Target, DNA polymerase subunit beta from Acidianus (possibly a single domain): MAEDLIRRLEELVSKYDFMFSDFVEKYKTEFPKSTLILFGSRGRGTNRPSSDFDLLSIFERVEDRFLLASKILSLSPFLPIDIIVITKDELKERIIMQMLKEGCKSVYDGLSLNLCK

Starting binder, a nanobody: QVQLQESGGGLVQAGGSLKLSCTASGLTFSISDMGWFRQIARKKREFVASIISSDGSTNYLDSVKGRFIISRDDAKNTLYLQMNSLKPEDTAVYYCAADVPLSPSTTRLSRHYWGQGTQVTVSS

The two are predicted to dock like this:
């Protein structure tokens, strides 16, 4: 029981690491003029192996937020991603600033925003 | 925790109909924009239909317009897709998606979620 759980968790960590790296490479290719931020527990480094990937995707302009978020998620349909899509101007929103202040990592910085140190 | 669960998929003959359901929990359904996407084998997921919470307006992929009808029942926290005049080209895994506002006061900013998907197979 405990050995099976430990083995299952280790396999999950390895699988997610590979899937996330693959997702990021596809993201950079499809959305080069954007910035992608990992926040939440994974951004703080306090996550469990099964934790979602909380992502903030930043663009200069967004015409259809629902469709864009869906296109991003389609790059890795089985990875547990929660995504928020915003414009650069929306970085000033209080709720966004608070999320970043709690801890984050810049995964791809095509807009050169230099967030998350 | 937000969960979206699709149901109603299956095998159907060309020209037939299916109605998909998506039950939502862990979110405020009435203020969430909802939609359907599909993944056809060896292709990227594509938008199928959406319904906007604020005014009920709908959008459809051109190839399904007139054949598919999106609707919602806020009392049941359920999204529907009525699929009529089905074609073999409609064979796909169909996914429910939701844009859930970060807070009631910031409905323009939302977090996007997917369901697990339901298989629809249309035989000729």
């Amino acid at each position: 029981m405990a050995e099976d759980l430990i083995r299952r968790l280790e396999e999950l960590v390895s699988k997610y690491d590979f899937m996330f790296s693959d997702f990021v490479e596809k993201y950079k290719t499809e959305f080069p003029k954007s910035t992608l931020i990992l926040f939440g527990s994974r951004g703080r480094g306090t996550n469990r192996p099964s934790s979602d990937f909380d992502l903030l995707s930043i663009f200069e302009r967004v015409e259809d937020r629902f469709l864009l978020a869906s296109k991003i998620l389609s790059l890795s349909p089985f990875l547990p991603i929660d995504i928020i899509v915003i414009t650069k101007d929306e970085l000033k929103e209080r709720i966004i600033m608070q999320m970043l202040k709690e801890g984050c990592k810049s995964v791809y910085d095509g807009l050169s925003l230099n967030l998350c140190k | 925790q937000v969960q979206l669960q699709e149901s109603g998929g299956g095998l159907v003959q060309a020209g037939g109909s299916l109605k998909l359901s998506c039950t939502a929990s862990g979110l405020t359904f009435s203020i969430s924009d909802m939609g359907w996407f599909r993944q056809i084998a060896r292709k990227k997921r594509e938008f199928v239909a959406s319904i906007i919470s604020s005014d009920g307006s709908t959008n459809y992929l051109d190839s399904v317009k007139g054949r598919f009808i999106i609707s919602r029942d806020d009392a049941k926290n359920t999204l529907y897709l009525q699929m009529n005049s089905l074609k073999p080209e409609d064979t796909a895994v169909y996914y429910c998606a939701a844009d859930v506002p970060l807070s009631p006061s910031t409905t323009r900013l939302s977090r996007h979620y997917w369901g697990q998907g339901t298989q629809v197979t249309v035989s000729s």

The site combined a helical face of the target (Arg65, Phe66, Leu67, Ala69, Ser70, Leu73), a strand (Asp82 to Ile86) and a second helical patch around Glu90 and Ile95. The binder met it with CDR3 and several framework side chains. Numbering is sequential along each chain, not by an antibody scheme. All structures and binding outcomes here were computed, not measured. Each mutant was compared with the template, the best design up to that point.

The first substitution was Leu102Ile in CDR3, where leucine lay against the target's Ile84, Ile95 and Met99. In this model, it appeared to leave the binder worse at binding. The mutant could not be placed reliably on the target. Isoleucine is just as hydrophobic but branches nearer the backbone, so shape probably mattered.

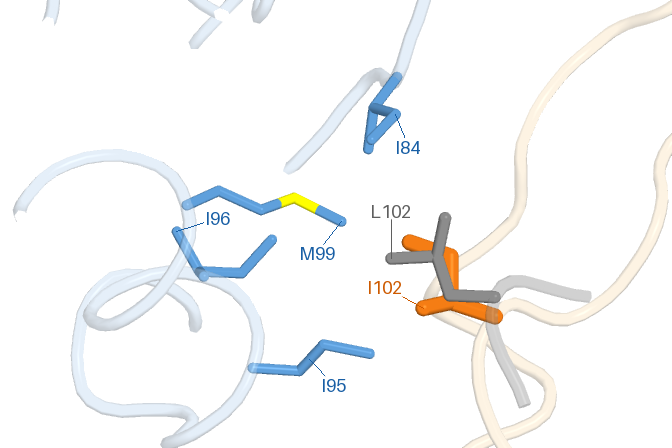
Leu102Ile, with the old side chain in gray, the new one in orange and target Ile84, Ile95, Ile96 and Met99 in blue. Throughout, dashed lines are the polar contacts of just the one model drawn; the description keeps to bonds found in a majority of the models.

Leu109, also in CDR3, rested on the target's Glu90 and Glu93. Following Leu109Phe, the binder was predicted to bind more weakly. Its position was uncertain, but a rigid ring may have been awkward beside these glutamates.

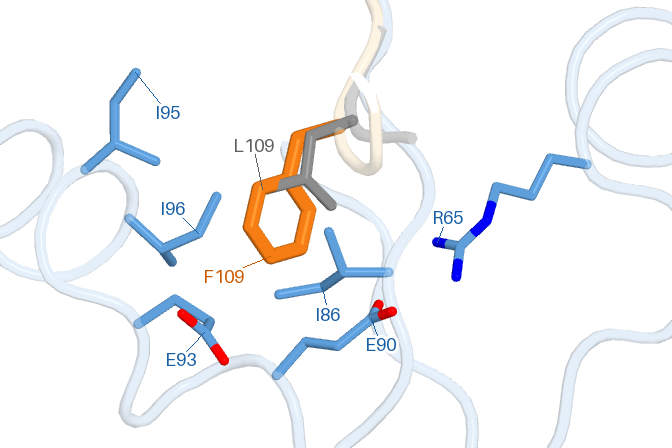
Leu109Phe with target Arg65, Ile86, Glu90, Glu93, Ile95 and Ile96.

Asp99Val changed a CDR3 residue that touched the target's Phe66. The computed verdict was a loss, with no dependable binding geometry. A hydrophobic neighbor should suit an aromatic ring, but valine's branch next to the backbone may have strained the loop.

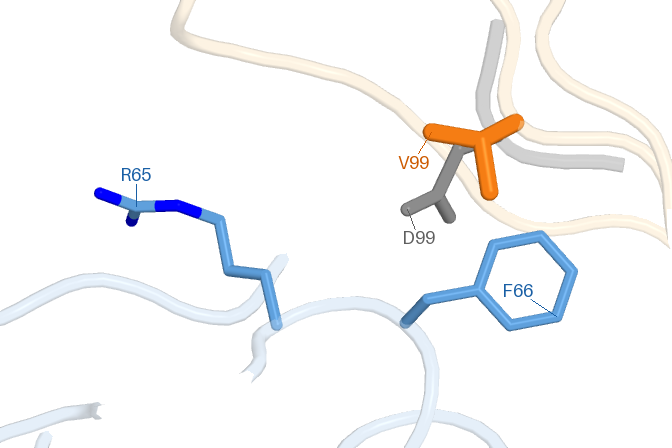
Asp99Val beside target Arg65 and Phe66.

Asp99Phe put a ring in place of the same aspartate against target Phe66. In the model, this mutant bound less well, and no clear arrangement emerged. The ring was perhaps too bulky or rigid for the space.

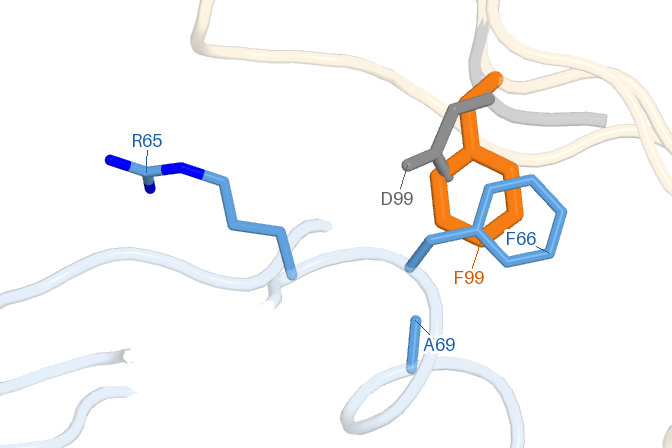
Asp99Phe with target Arg65, Phe66 and Ala69.

Asp99Ile again replaced the aspartate facing target Phe66. Following this substitution, predicted binding was weaker and the complex poorly defined. Isoleucine shares valine's early branch and may have shared its difficulty.

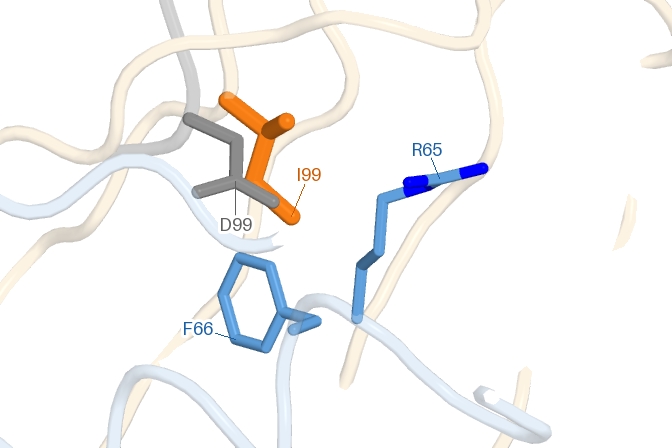
Asp99Ile beside target Arg65 and Phe66.

His112Val altered a CDR3 residue nestled among the target's Phe66, Ala69, Ser70, Leu73 and Ile83. The histidine hydrogen-bonded to Ser70, and its backbone paired with that of Ile83. The prediction came out as a loss, without a trustworthy placement. Valine was probably too short to fill a pocket spanning helix and strand.

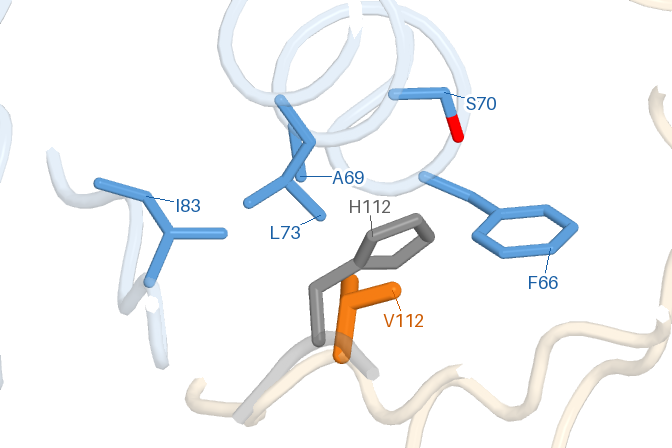
His112Val among target Phe66, Ala69, Ser70, Leu73 and Ile83.

Asp99Ile + Arg111Asn + His112Val combined two earlier substitutions with one at CDR3's Arg111, which formed a salt bridge with target Asp54 and leaned on Asp82 and Ile84. In this model, the binder appeared far worse at binding and could not be positioned with confidence. The two repeated substitutions had each been unfavorable alone, so the asparagine's share could not be judged.

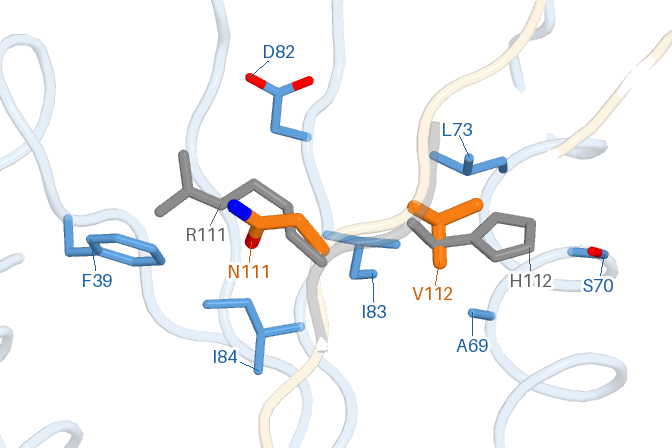
His112Val and Arg111Asn, laid onto the template's pose, with target Phe39, Ala69, Ser70, Leu73, Asp82, Ile83 and Ile84.

Ala97Tyr enlarged a residue at the base of CDR3 that sat against target Phe66. With it, the binder was expected to bind more weakly. No convincing complex resulted, plausibly because a space suited to a methyl group could not hold a ring.

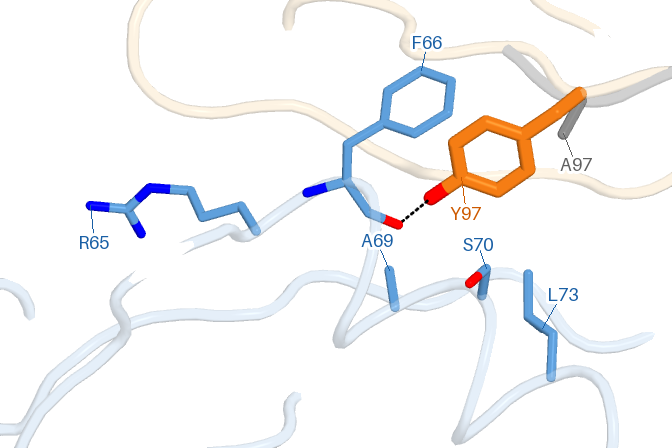
Ala97Tyr with target Arg65, Phe66, Ala69, Ser70 and Leu73.

Ala98Ile changed the next residue, which only grazed target Phe66. The computed verdict was neutral. Isoleucine made the same glancing contact, suggesting that its extra bulk pointed away from the interface.

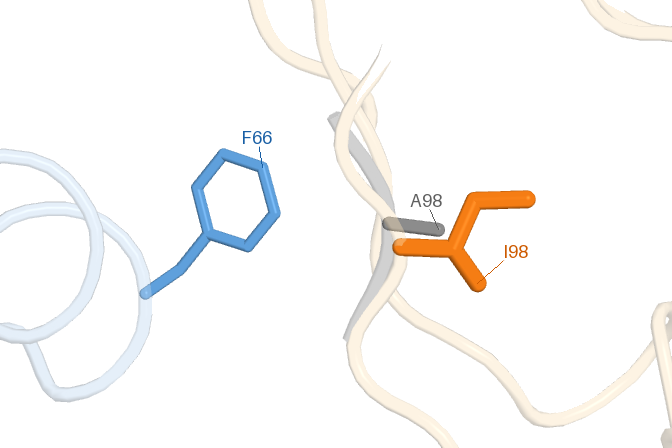
Ala98Ile near target Phe66.

Asp99Gly removed the side chain lying against target Phe66. In the model, binding appeared no better or worse. Glycine scarcely reached Phe66, while the binder's Arg111 left target Asp82 and its His112 lost both packing and the hydrogen bond with target Ser70. The aspartate thus seemed dispensable, and the earlier losses here more likely reflected ill-fitting replacements.

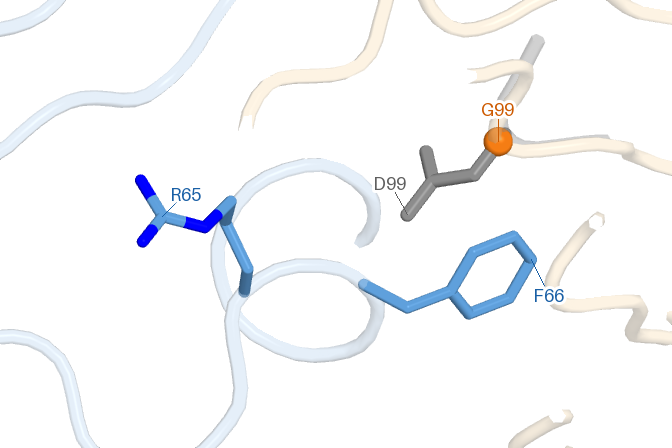
Asp99Gly beside target Arg65 and Phe66.

Ser110 in CDR3 brushed the target's Arg65, Ile83, Ile84 and Val85. Following Ser110Phe, the binder was predicted to bind about as strongly as before. The ring settled against Arg65, so there was apparently room for it but little to gain.

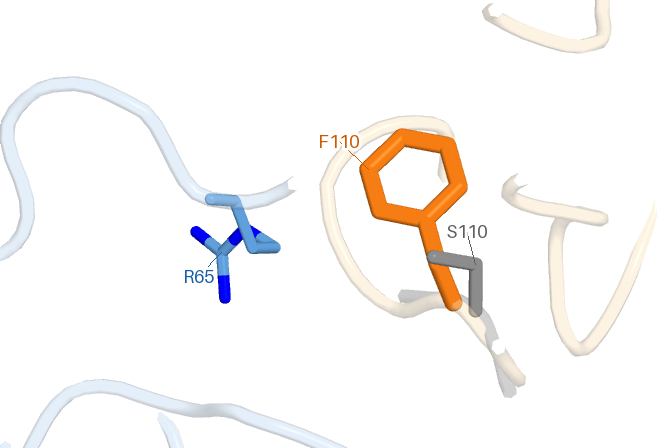
Ser110Phe beside target Arg65.

Asp33Arg + Asp99Met + His112Phe changed a CDR1 aspartate at the fringe of target Phe66, the CDR3 aspartate against that ring, and the histidine in the pocket between helix and strand. The computed verdict was a gain, and this mutant became the template. Arg33 formed a salt bridge with target Asp64 and lay on Phe66, which the binder's Phe47 now reached too. Met99 contacted target Arg65 and Phe66. Phe112 kept the pocket contacts and the backbone bond to target Ile83, giving up the hydrogen bond to Ser70. A complementary charge, a flexible unbranched chain and a nonpolar ring could each have helped, but none was tested alone.

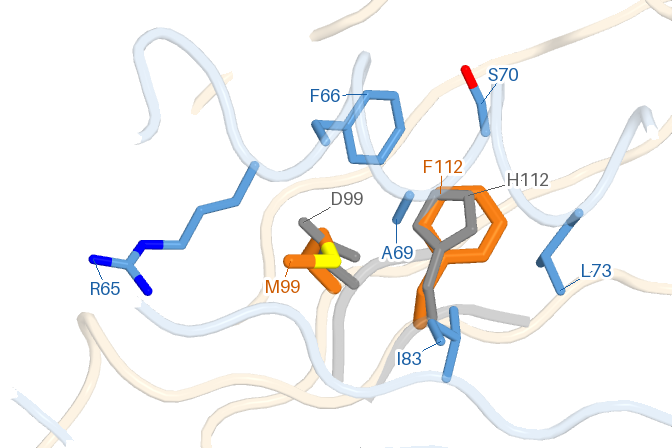
His112Phe and Asp99Met with target Arg65, Phe66, Ala69, Ser70, Leu73 and Ile83.

In the new template, Ser110 skimmed target Ile83, Ile84 and Val85. In this model, Ser110Glu appeared to weaken binding. Glutamate touched those residues and target Arg65 only lightly, forming no salt bridge. Since phenylalanine had been tolerated earlier, an unpaired charge beside a hydrophobic strand was a likelier cause than size.

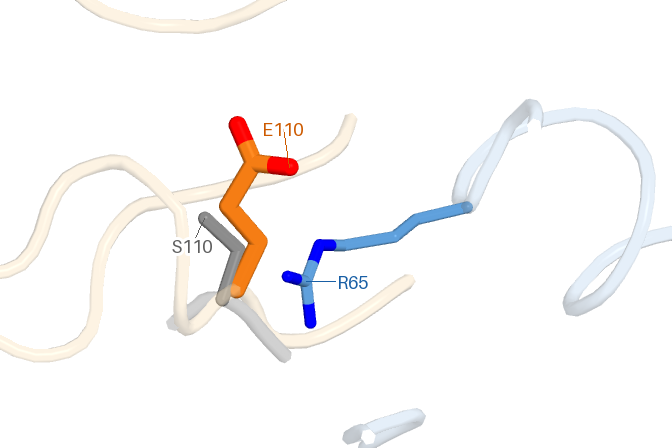
Ser110Glu near target Arg65.

Phe112Tyr added a hydroxyl to the ring held by target Phe66, Ala69, Ser70, Leu73 and Ile83. Following it, predicted binding fell. Tyrosine kept the backbone bond but no longer rested on Ser70 or Leu73. The binder's Arg45 gained contact with target Ser74, but its Ser50 left Phe66 and its Arg108 lost a backbone hydrogen bond to Arg65. The hydroxyl may have overfilled the pocket and shifted the binder.

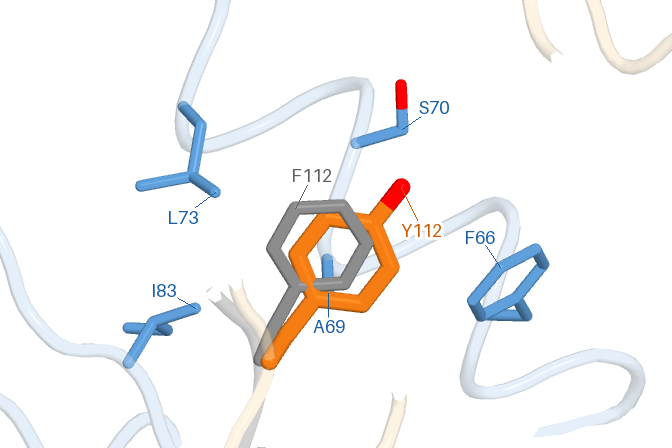
Phe112Tyr among target Phe66, Ala69, Ser70, Leu73 and Ile83.

Arg111Ser shortened the residue that paired with target Asp54 and lay along Ile84. The prediction was a gain, and the substitution was carried forward. Serine only grazed target Ile83 and Ile84, the salt bridge was gone, and the binder's Met99 left target Arg65. These lost contacts did not explain the improvement, though an exposed salt bridge can be worth little once desolvation and lost mobility are paid for.

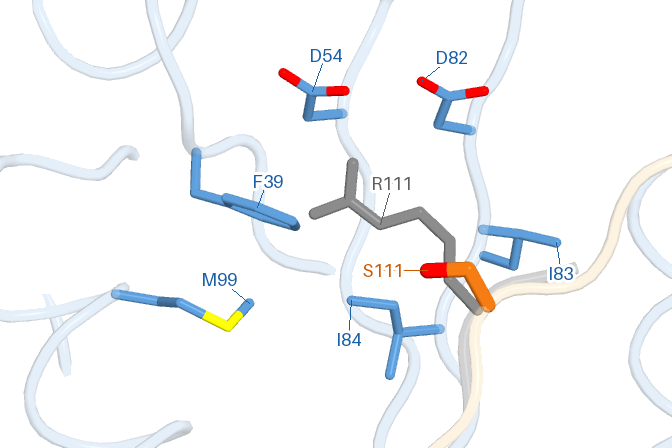
Arg111Ser with target Phe39, Asp54, Asp82, Ile83, Ile84 and Met99.

Ser30Gly changed a CDR1 residue with no lasting hold on the target. In the model, it appeared to improve binding, and it was kept. Glycine made no steady contact either, but the binder's Leu109 reached target Ile96 while its Arg108 lost a salt bridge to Glu93. The effect was presumably indirect, perhaps through freer loop geometry.

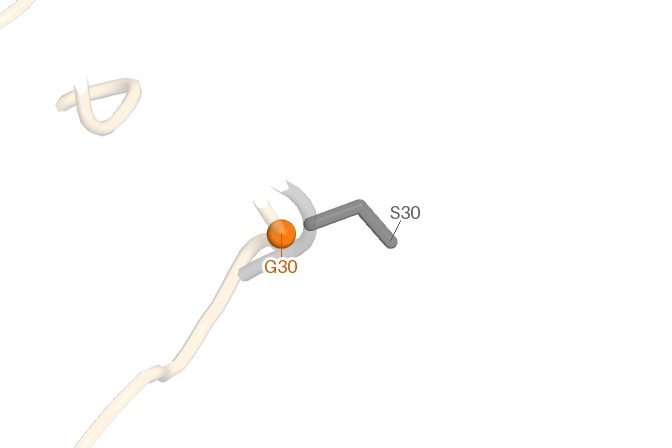
Ser30Gly, with no target residue near enough to be drawn.

The best design therefore carried Ser30Gly + Asp33Arg + Asp99Met + Arg111Ser + His112Phe. It was predicted to bind far better than the starting nanobody, with moderate confidence in the modeled interface.

Final binder: QVQLQESGGGLVQAGGSLKLSCTASGLTFGISRMGWFRQIARKKREFVASIISSDGSTNYLDSVKGRFIISRDDAKNTLYLQMNSLKPEDTAVYYCAAMVPLSPSTTRLSSFYWGQGTQVTVSS

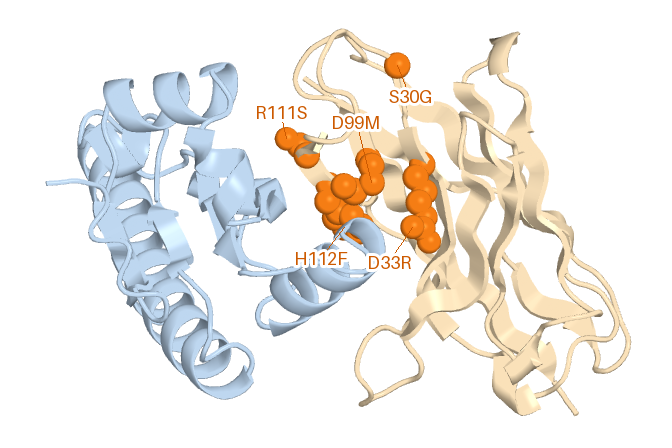
The final complex, with the target in pale blue, the binder in pale orange and the substituted side chains as orange spheres.

The predictions favored a binder that surrounded the target's Phe66, using Arg33, Phe37, Phe47, Ser50, a small Ala97 and a flexible Met99, while Trp114 covered target Ser70, Leu73 and Ser74. Binder position 112 suited a plain aromatic ring between helix and strand, with its backbone bonded to target Ile83. Leucines at 102 and 109 served the patch around target Ile84, Ile95 and Ile96. Arginines at 33 and 108 paired with target Asp64 and Glu90, whereas serine was preferred to arginine at 111 and glycine to serine at 30. The predictions disfavored valine, isoleucine or phenylalanine at 99, tyrosine at 97, isoleucine at 102, phenylalanine at 109, glutamate at 110, and valine or tyrosine at 112. Fit appeared to matter more than added hydrophobic bulk.